# Side-chain changes in a minibinder against the ribonuclease P protein component

The binder covers a surface of the ribonuclease P protein component, from candidate-phyla bacteria, where an aromatic and aliphatic patch on a helix and a neighbouring strand lies beside stretches rich in lysine and arginine.

Target sequence: MLPKEKRLKRQREFIQVYRKGKVCRIDPLTVHALPASDLKVAFVVPKSVGKAVVRNRLKRRLSEAVRLNQDLFQNHHLIFRIEKDALPEKFSQLEELIRKVARGIYDQGPDPHN

Starting binder, 82 residues: QSLAEIIALLRSNDKKVRREGARAFVSYLRRNESEARYFTEALDPLFSFIFEHEDDEDDEELKDLVSALFDAFLFILDKQRQ

Predicted structure:
Amino acid sequence: MLPKEKRLKRQREFIQVYRKGKVCRIDPLTVHALPASDLKVAFVVPKSVGKAVVRNRLKRRLSEAVRLNQDLFQNHHLIFRIEKDALPEKFSQLEELIRKVARGIYDQGPDPHN
Amino acid sequence: QSLAEIIALLRSNDKKVRREGARAFVSYLRRNESEARYFTEALDPLFSFIFEHEDDEDDEELKDLVSALFDAFLFILDKQRQ
């Protein structure tokens, strides 16, 4: 579990990320990311994804992967949405998924060598 | 039951009353989806309820309610878009 100070739990901050954050979609994740001076994260699993036990398991697994790899998301406020029950079964594959998300967040700016 | 009455329940100091307000809000939104863009006053107490119970692991009805409220919170934001 991420410590309480790294949870995106203030309403106004959450709304800013949801409305103004850049969106990275890498199935089954939709991630909103907004540059910030610290790291804060929220995890959302829509009710339609499955029963409560399934939603809680998905949230726990993704939360743990992010907690162990916090350096990937420094200086961002993020909302991770898990759109369906399709997270990789192996933890190492889940870590690869969130590395792809991090690259998508950093690569969204225009930065050609030309 | 009016939105103002439901918001008052959600803001009660009594956990049981707040939960009653949460259930009432889900029903109210279901009946009043076309008005959701006007539910700004609900956003704060909905968000507070969601994070009050984010770590509750043993109450399946409460977990379902929290998820329904999170869906509702995002639905309101989507209707307000800007």

The binder's third helix runs from target K47 and R55 across the patch formed by target F14, I15, Y18 and V44. Its second helix and the following loop meet the target between R7 and F14. All structures and binding outcomes here are computational predictions rather than measurements. Each step changes the running best, and residues belong to the binder unless marked as the target's.

## 1. F70→L

F70→L, in the third helix, is predicted to bind about as well as the starting design. Leucine still meets target V44 but no longer reaches target F14, and F73 loses its contact with target Q11. Neither loss appears costly, and the starting design remains the running best.

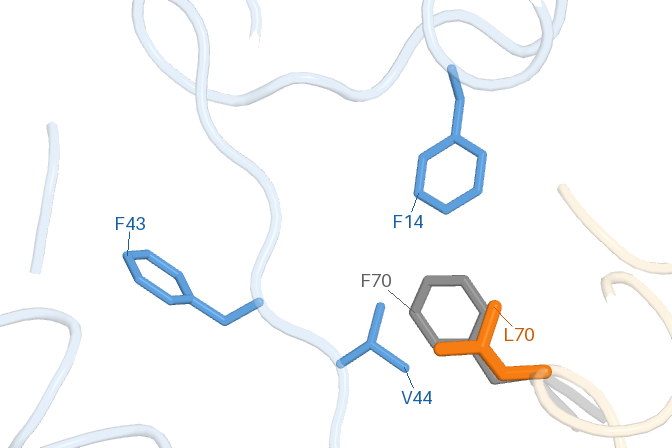
F70→L beside target F14, F43 and V44, with the old side chain gray, the new one orange and target residues blue. The close-ups each come from a single predicted structure, whose polar contacts are dashed; some don't hold up in repeat predictions, and the text doesn't count them.

## 2. S67→A

With S67→A, also in the third helix, the design is predicted to bind better and becomes the running best. Alanine stays against target K47 but gives up serine's hydrogen bond to target R55, while F73 leaves target Q11. These losses do not explain the gain; alanine's greater preference for helices may.

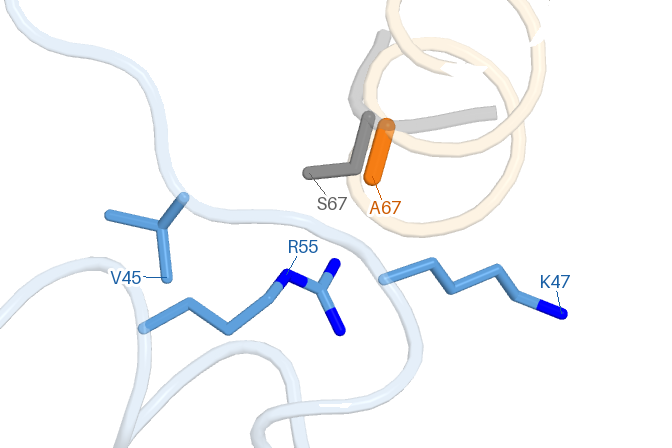
S67→A near target V45, K47 and R55.

## 3. D64→N

D64→N leaves predicted binding about the same and is not kept. This third-helix residue still rests against target K47, and its salt bridge to target R55 becomes a hydrogen bond. A neutral polar partner seems sufficient for that arginine.

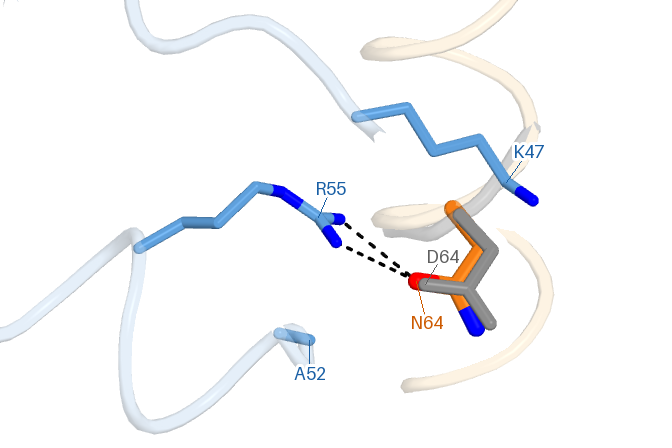
D64→N with target K47, A52 and R55.

## 4. F70→W

F70→W is predicted to bind much like the running best, so phenylalanine stays. Tryptophan touches the same target residues, F14 and V44, and its larger ring finds no additional partner.

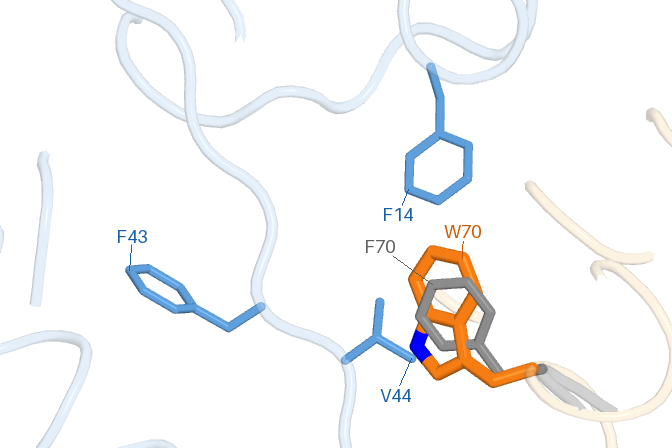
F70→W beside target F14, F43 and V44.

## 5. A68→S

Predicted binding is essentially unchanged by A68→S, which is set aside. Alanine only grazes target K47 from the third helix, whereas serine hydrogen-bonds to it. Such a bond may do little more than replace bonds to water.

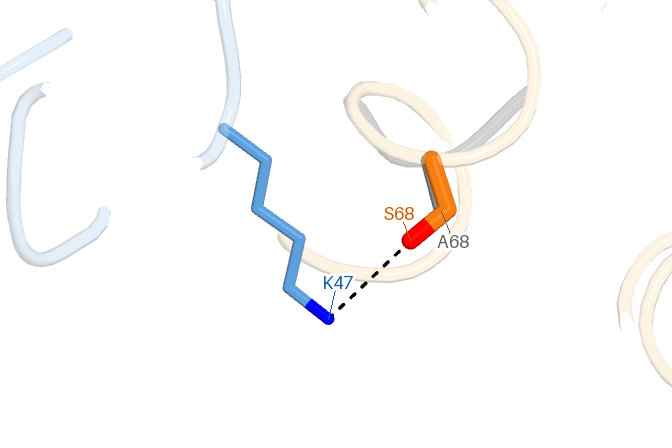
A68→S next to target K47.

## 6. F47→L + D78→A

F47→L + D78→A is predicted to bind far worse and is dropped. In the second helix, leucine retains contact with target Q11 and F14 but loses target K9 and R10. In the third, alanine forfeits aspartate's hydrogen bond and packing with target Y18. Either loss could be responsible, as could both.

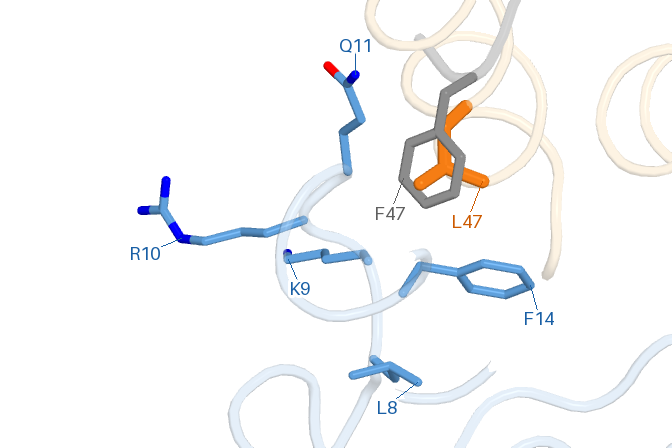
F47→L among target K9, R10, Q11 and F14.

## 7. F70→V

F70→V makes little difference to predicted binding and is not retained. Like leucine, valine reaches target V44 but falls short of target F14, again suggesting that a ring here is dispensable.

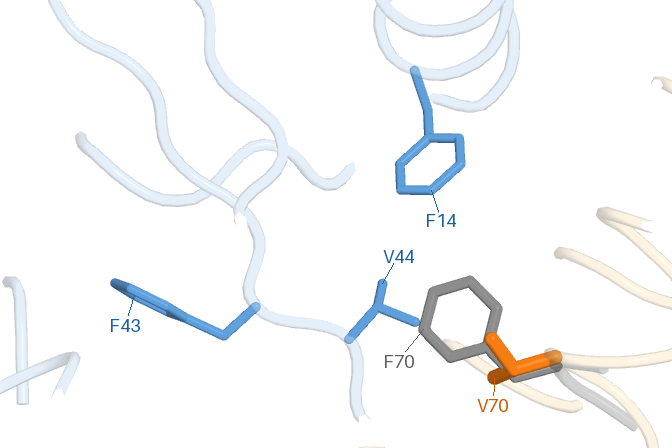
F70→V beside target F14, F43 and V44.

## 8. F47→Y + R81→M

The design carrying F47→Y + R81→M is predicted to bind better, and both changes go forward. Tyrosine preserves the ring's contacts with target K9, R10, Q11 and F14 and adds a hydrogen bond to the backbone of target K9. Near the end of the third helix, methionine lies against target Y18 and R19, where arginine only brushed the tyrosine. Removing a positive charge near target R19 may also help, but the two changes cannot be credited separately.

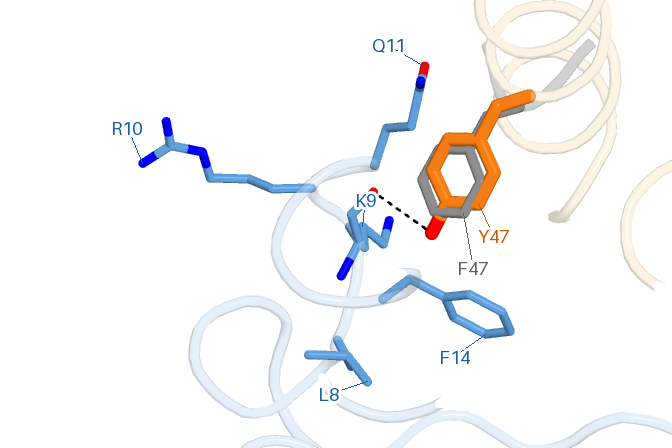
F47→Y among target K9, R10, Q11 and F14.

## 9. Y47→W + E54→Q

Y47→W + E54→Q is predicted to bind about as well as the running best, which stands. Tryptophan reproduces tyrosine's packing and its bond to the backbone of target K9. Loop residue 54 only skims that lysine, whether as glutamate or glutamine. Target Q11 gains a hydrogen bond from D44 and contact with F73, without net benefit.

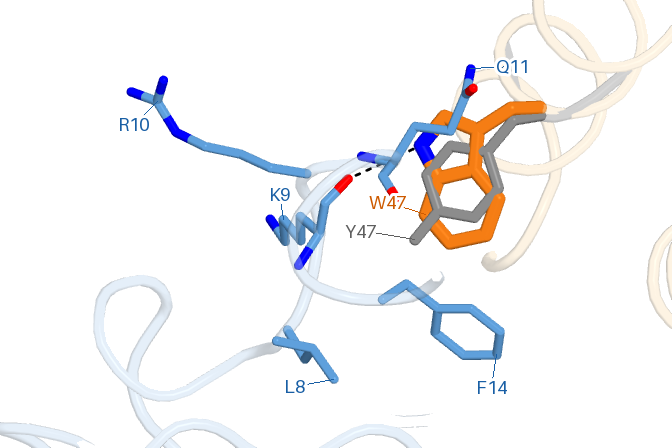
Y47→W among target K9, R10, Q11 and F14.

## 10. A67→E + F70→M

With A67→E + F70→M, the design is predicted to bind far worse, and neither change is kept. The contacts do not explain this: glutamate keeps target K47, reaches target R55 and forms a salt bridge with target K59. Methionine preserves contact with target F14 and V44, and D71 gains target P46. Given the tolerance at position 70, a plausible but untested cause is the cost of confining a larger, charged group at 67.

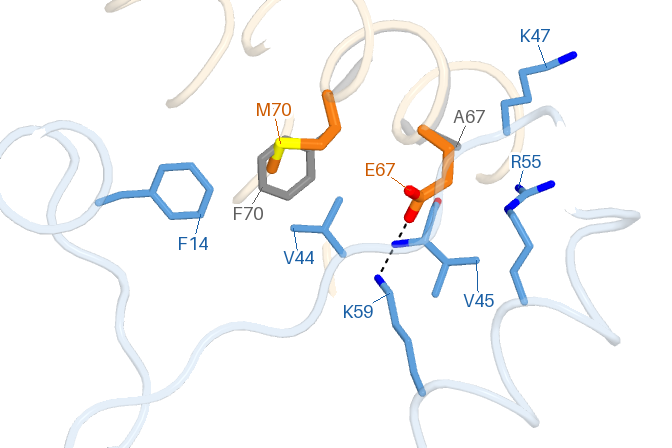
A67→E + F70→M with target F14, V44, K47, R55 and K59.

## 11. Y47→W + E60→H + A68→V

Y47→W + E60→H + A68→V leaves predicted binding level and is not adopted. Tryptophan again matches tyrosine's contacts, with D44 and F73 again engaging target Q11. Early in the third helix, histidine remains as peripheral to target A52 and V53 as glutamate. Valine meets target K47 more fully than alanine does, to no evident advantage.

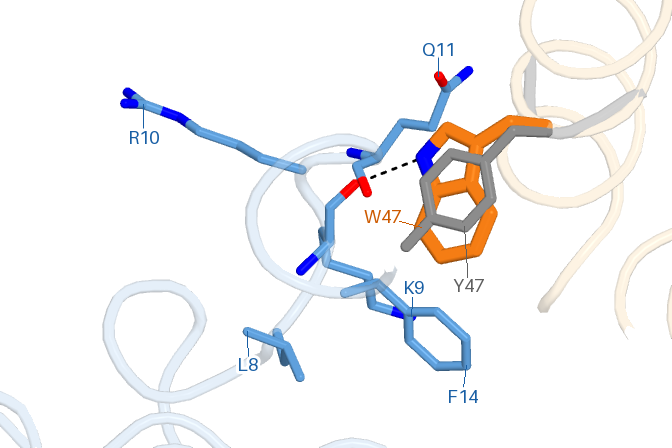
Y47→W near target L8, K9, R10, Q11 and F14.

## 12. F70→K

F70→K is predicted to bind about equally well, and the running best is unchanged. Lysine trades nonpolar contact with target F14 and V44 for a hydrogen bond to the backbone of target F43. Meanwhile, Y47 meets target L8 and moves its backbone hydrogen bond there from target K9. Position 70 thus appears to accept even a charge.

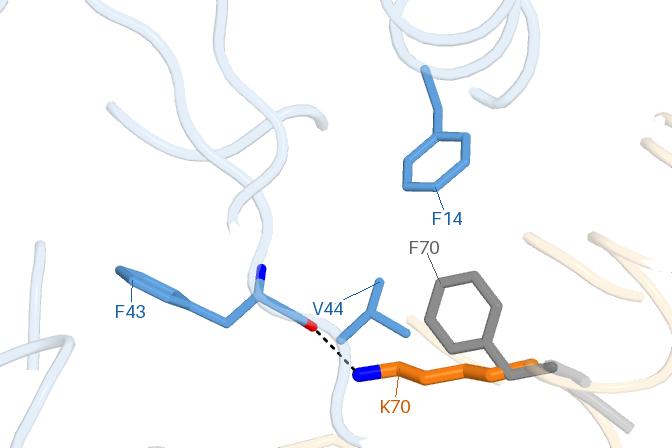
F70→K beside target F14, F43 and V44.

## 13. L74→Y + L77→K

L74→Y + L77→K is predicted to bind far worse and is discarded. In the running best, these third-helix leucines cover the nonpolar patch, L74 on target F14 and Y18, and L77 on target I15 and Y18. The variant cannot be placed reliably on the target, so its contacts are unknown. Tyrosine may crowd the patch, and lysine may bring an unwelcome charge to it.

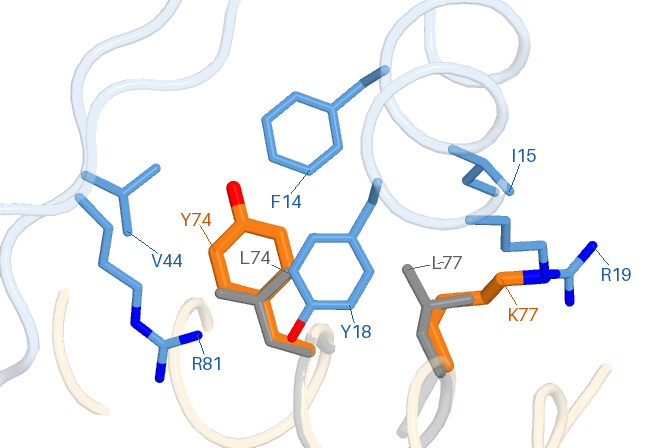
L74→Y + L77→K laid onto the earlier design's pose, with target F14, I15, Y18 and R19.

## 14. D14→S + D44→E + D64→N

D14→S + D44→E + D64→N is predicted to bind better and becomes the running best. Loop residue 14 has no lasting target contact in either form. In the second helix, the longer glutamate settles against target Q11, which aspartate scarcely reached. N64 again replaces the salt bridge to target R55 with a hydrogen bond.

Elsewhere, F51 gains contact with target R7, and Y47 meets target L8, shifting its backbone bond there from target K9. D64→N alone was neutral in step 3, which points toward the other changes or the combination, without isolating a cause.

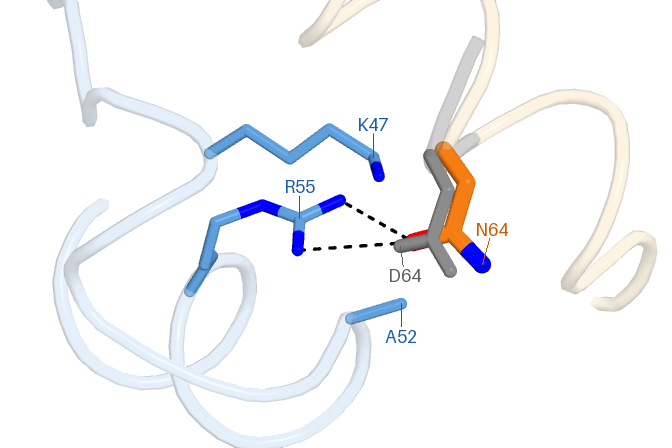
D64→N with target K47, A52 and R55.

## 15. L74→V

After L74→V the design is predicted to bind worse, so leucine stays. Valine still touches target F14 and Y18, while A67 gains target R55, L77 gains target F14 and N64 loses target K47. The shorter, beta-branched side chain may fill the patch less well or suit the helix less.

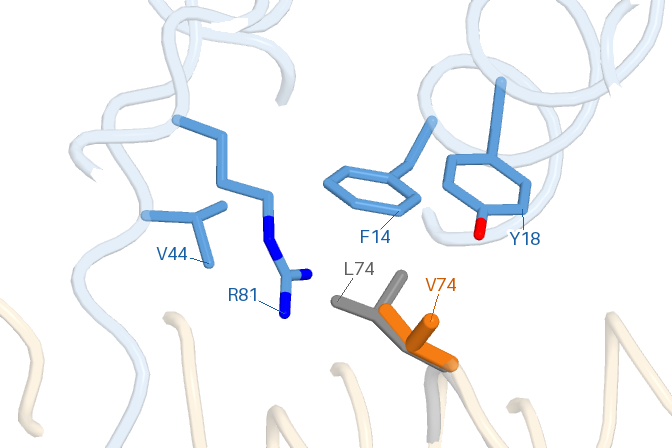
L74→V against target F14, Y18, V44 and R81.

## 16. E60→G + K63→R

Predicted binding holds steady with E60→G + K63→R, and neither is carried forward. Residue 60 remains at the fringe of target A52. Arginine, like lysine, leans on target A52 and hydrogen-bonds to target R55 through the backbone, an interaction that need not depend on the side chain.

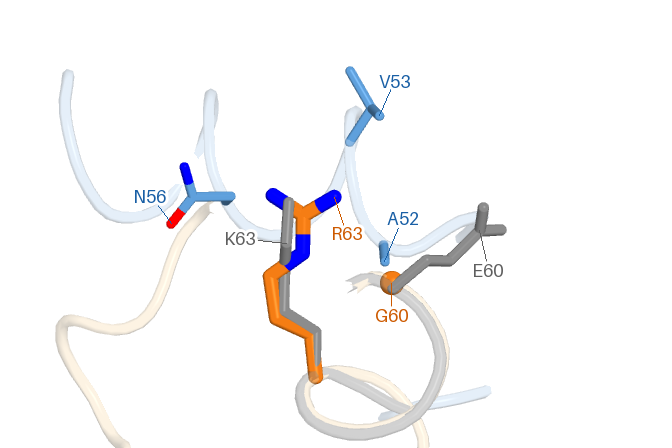
E60→G + K63→R near target A52, V53 and N56.

## 17. E54→F + A68→I + F73→Y

E54→F + A68→I + F73→Y is predicted to bind far worse and is rejected. In the running best, E54 now forms salt bridges with target R7 and K59, plus a backbone hydrogen bond to the latter; phenylalanine merely rests against that lysine. Isoleucine makes fuller contact with target K47. In the third helix, Y73 gains a hydrogen bond to target Q11 but loses target I15.

E44 also leaves target Q11, and Y47 withdraws from target L8 to bond with the backbone of target K9. Lost charge pairing and poorer coverage of the patch are both plausible causes.

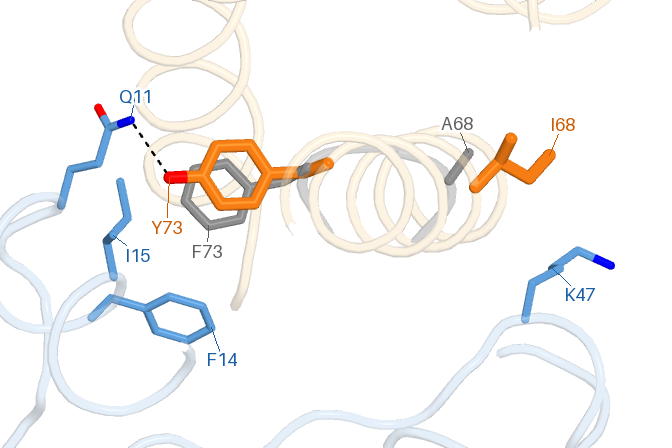
F73→Y + A68→I with target Q11, F14, I15 and K47.

## The final design and what the target favors

The best design comes from step 14 and is predicted to bind far better than the start, with a confidently modelled interface. It carries D14→S + D44→E + F47→Y + D64→N + S67→A + R81→M.

Final sequence: QSLAEIIALLRSNSKKVRREGARAFVSYLRRNESEARYFTEALEPLYSFIFEHEDDEDDEELKNLVAALFDAFLFILDKQMQ

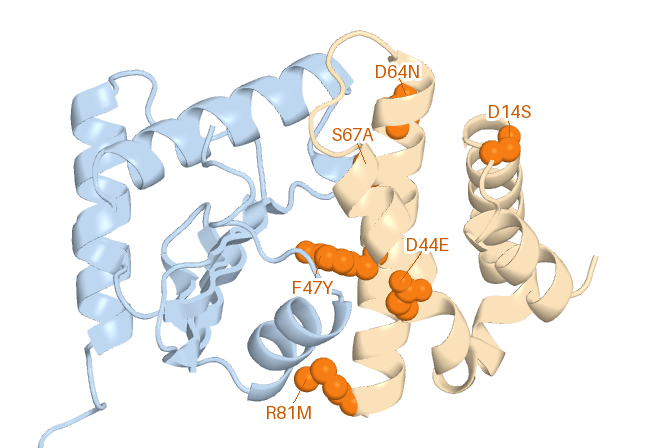
The final complex, with the target pale blue, the binder pale orange and side chains that differ from the start as orange spheres.

The predictions favor a nonpolar helical face of F73, L74, L77 and M81 over target F14, I15 and Y18, with leucine preferred to valine at 74. They also favor an aromatic residue at 47 that can hydrogen-bond to the target backbone, either tyrosine or tryptophan, and a small alanine at 67. Around this core, the final design pairs acidic loop residues E54, D55 and E57 with the target's basic R7, K59 and R60, sets E44 against target Q11 and bonds D78 to target Y18.

Position 70 tolerates varied side chains, 64 accepts aspartate or asparagine, and changes at 60, 63 and 68 bring no predicted gain. The largest predicted losses all come from combined changes, so the warnings apply jointly: avoid shrinking 47 and 78, putting glutamate at 67 with methionine at 70, bringing bulk and charge to 74 and 77, or replacing the acid at 54 while enlarging 68 and adding a hydroxyl at 73.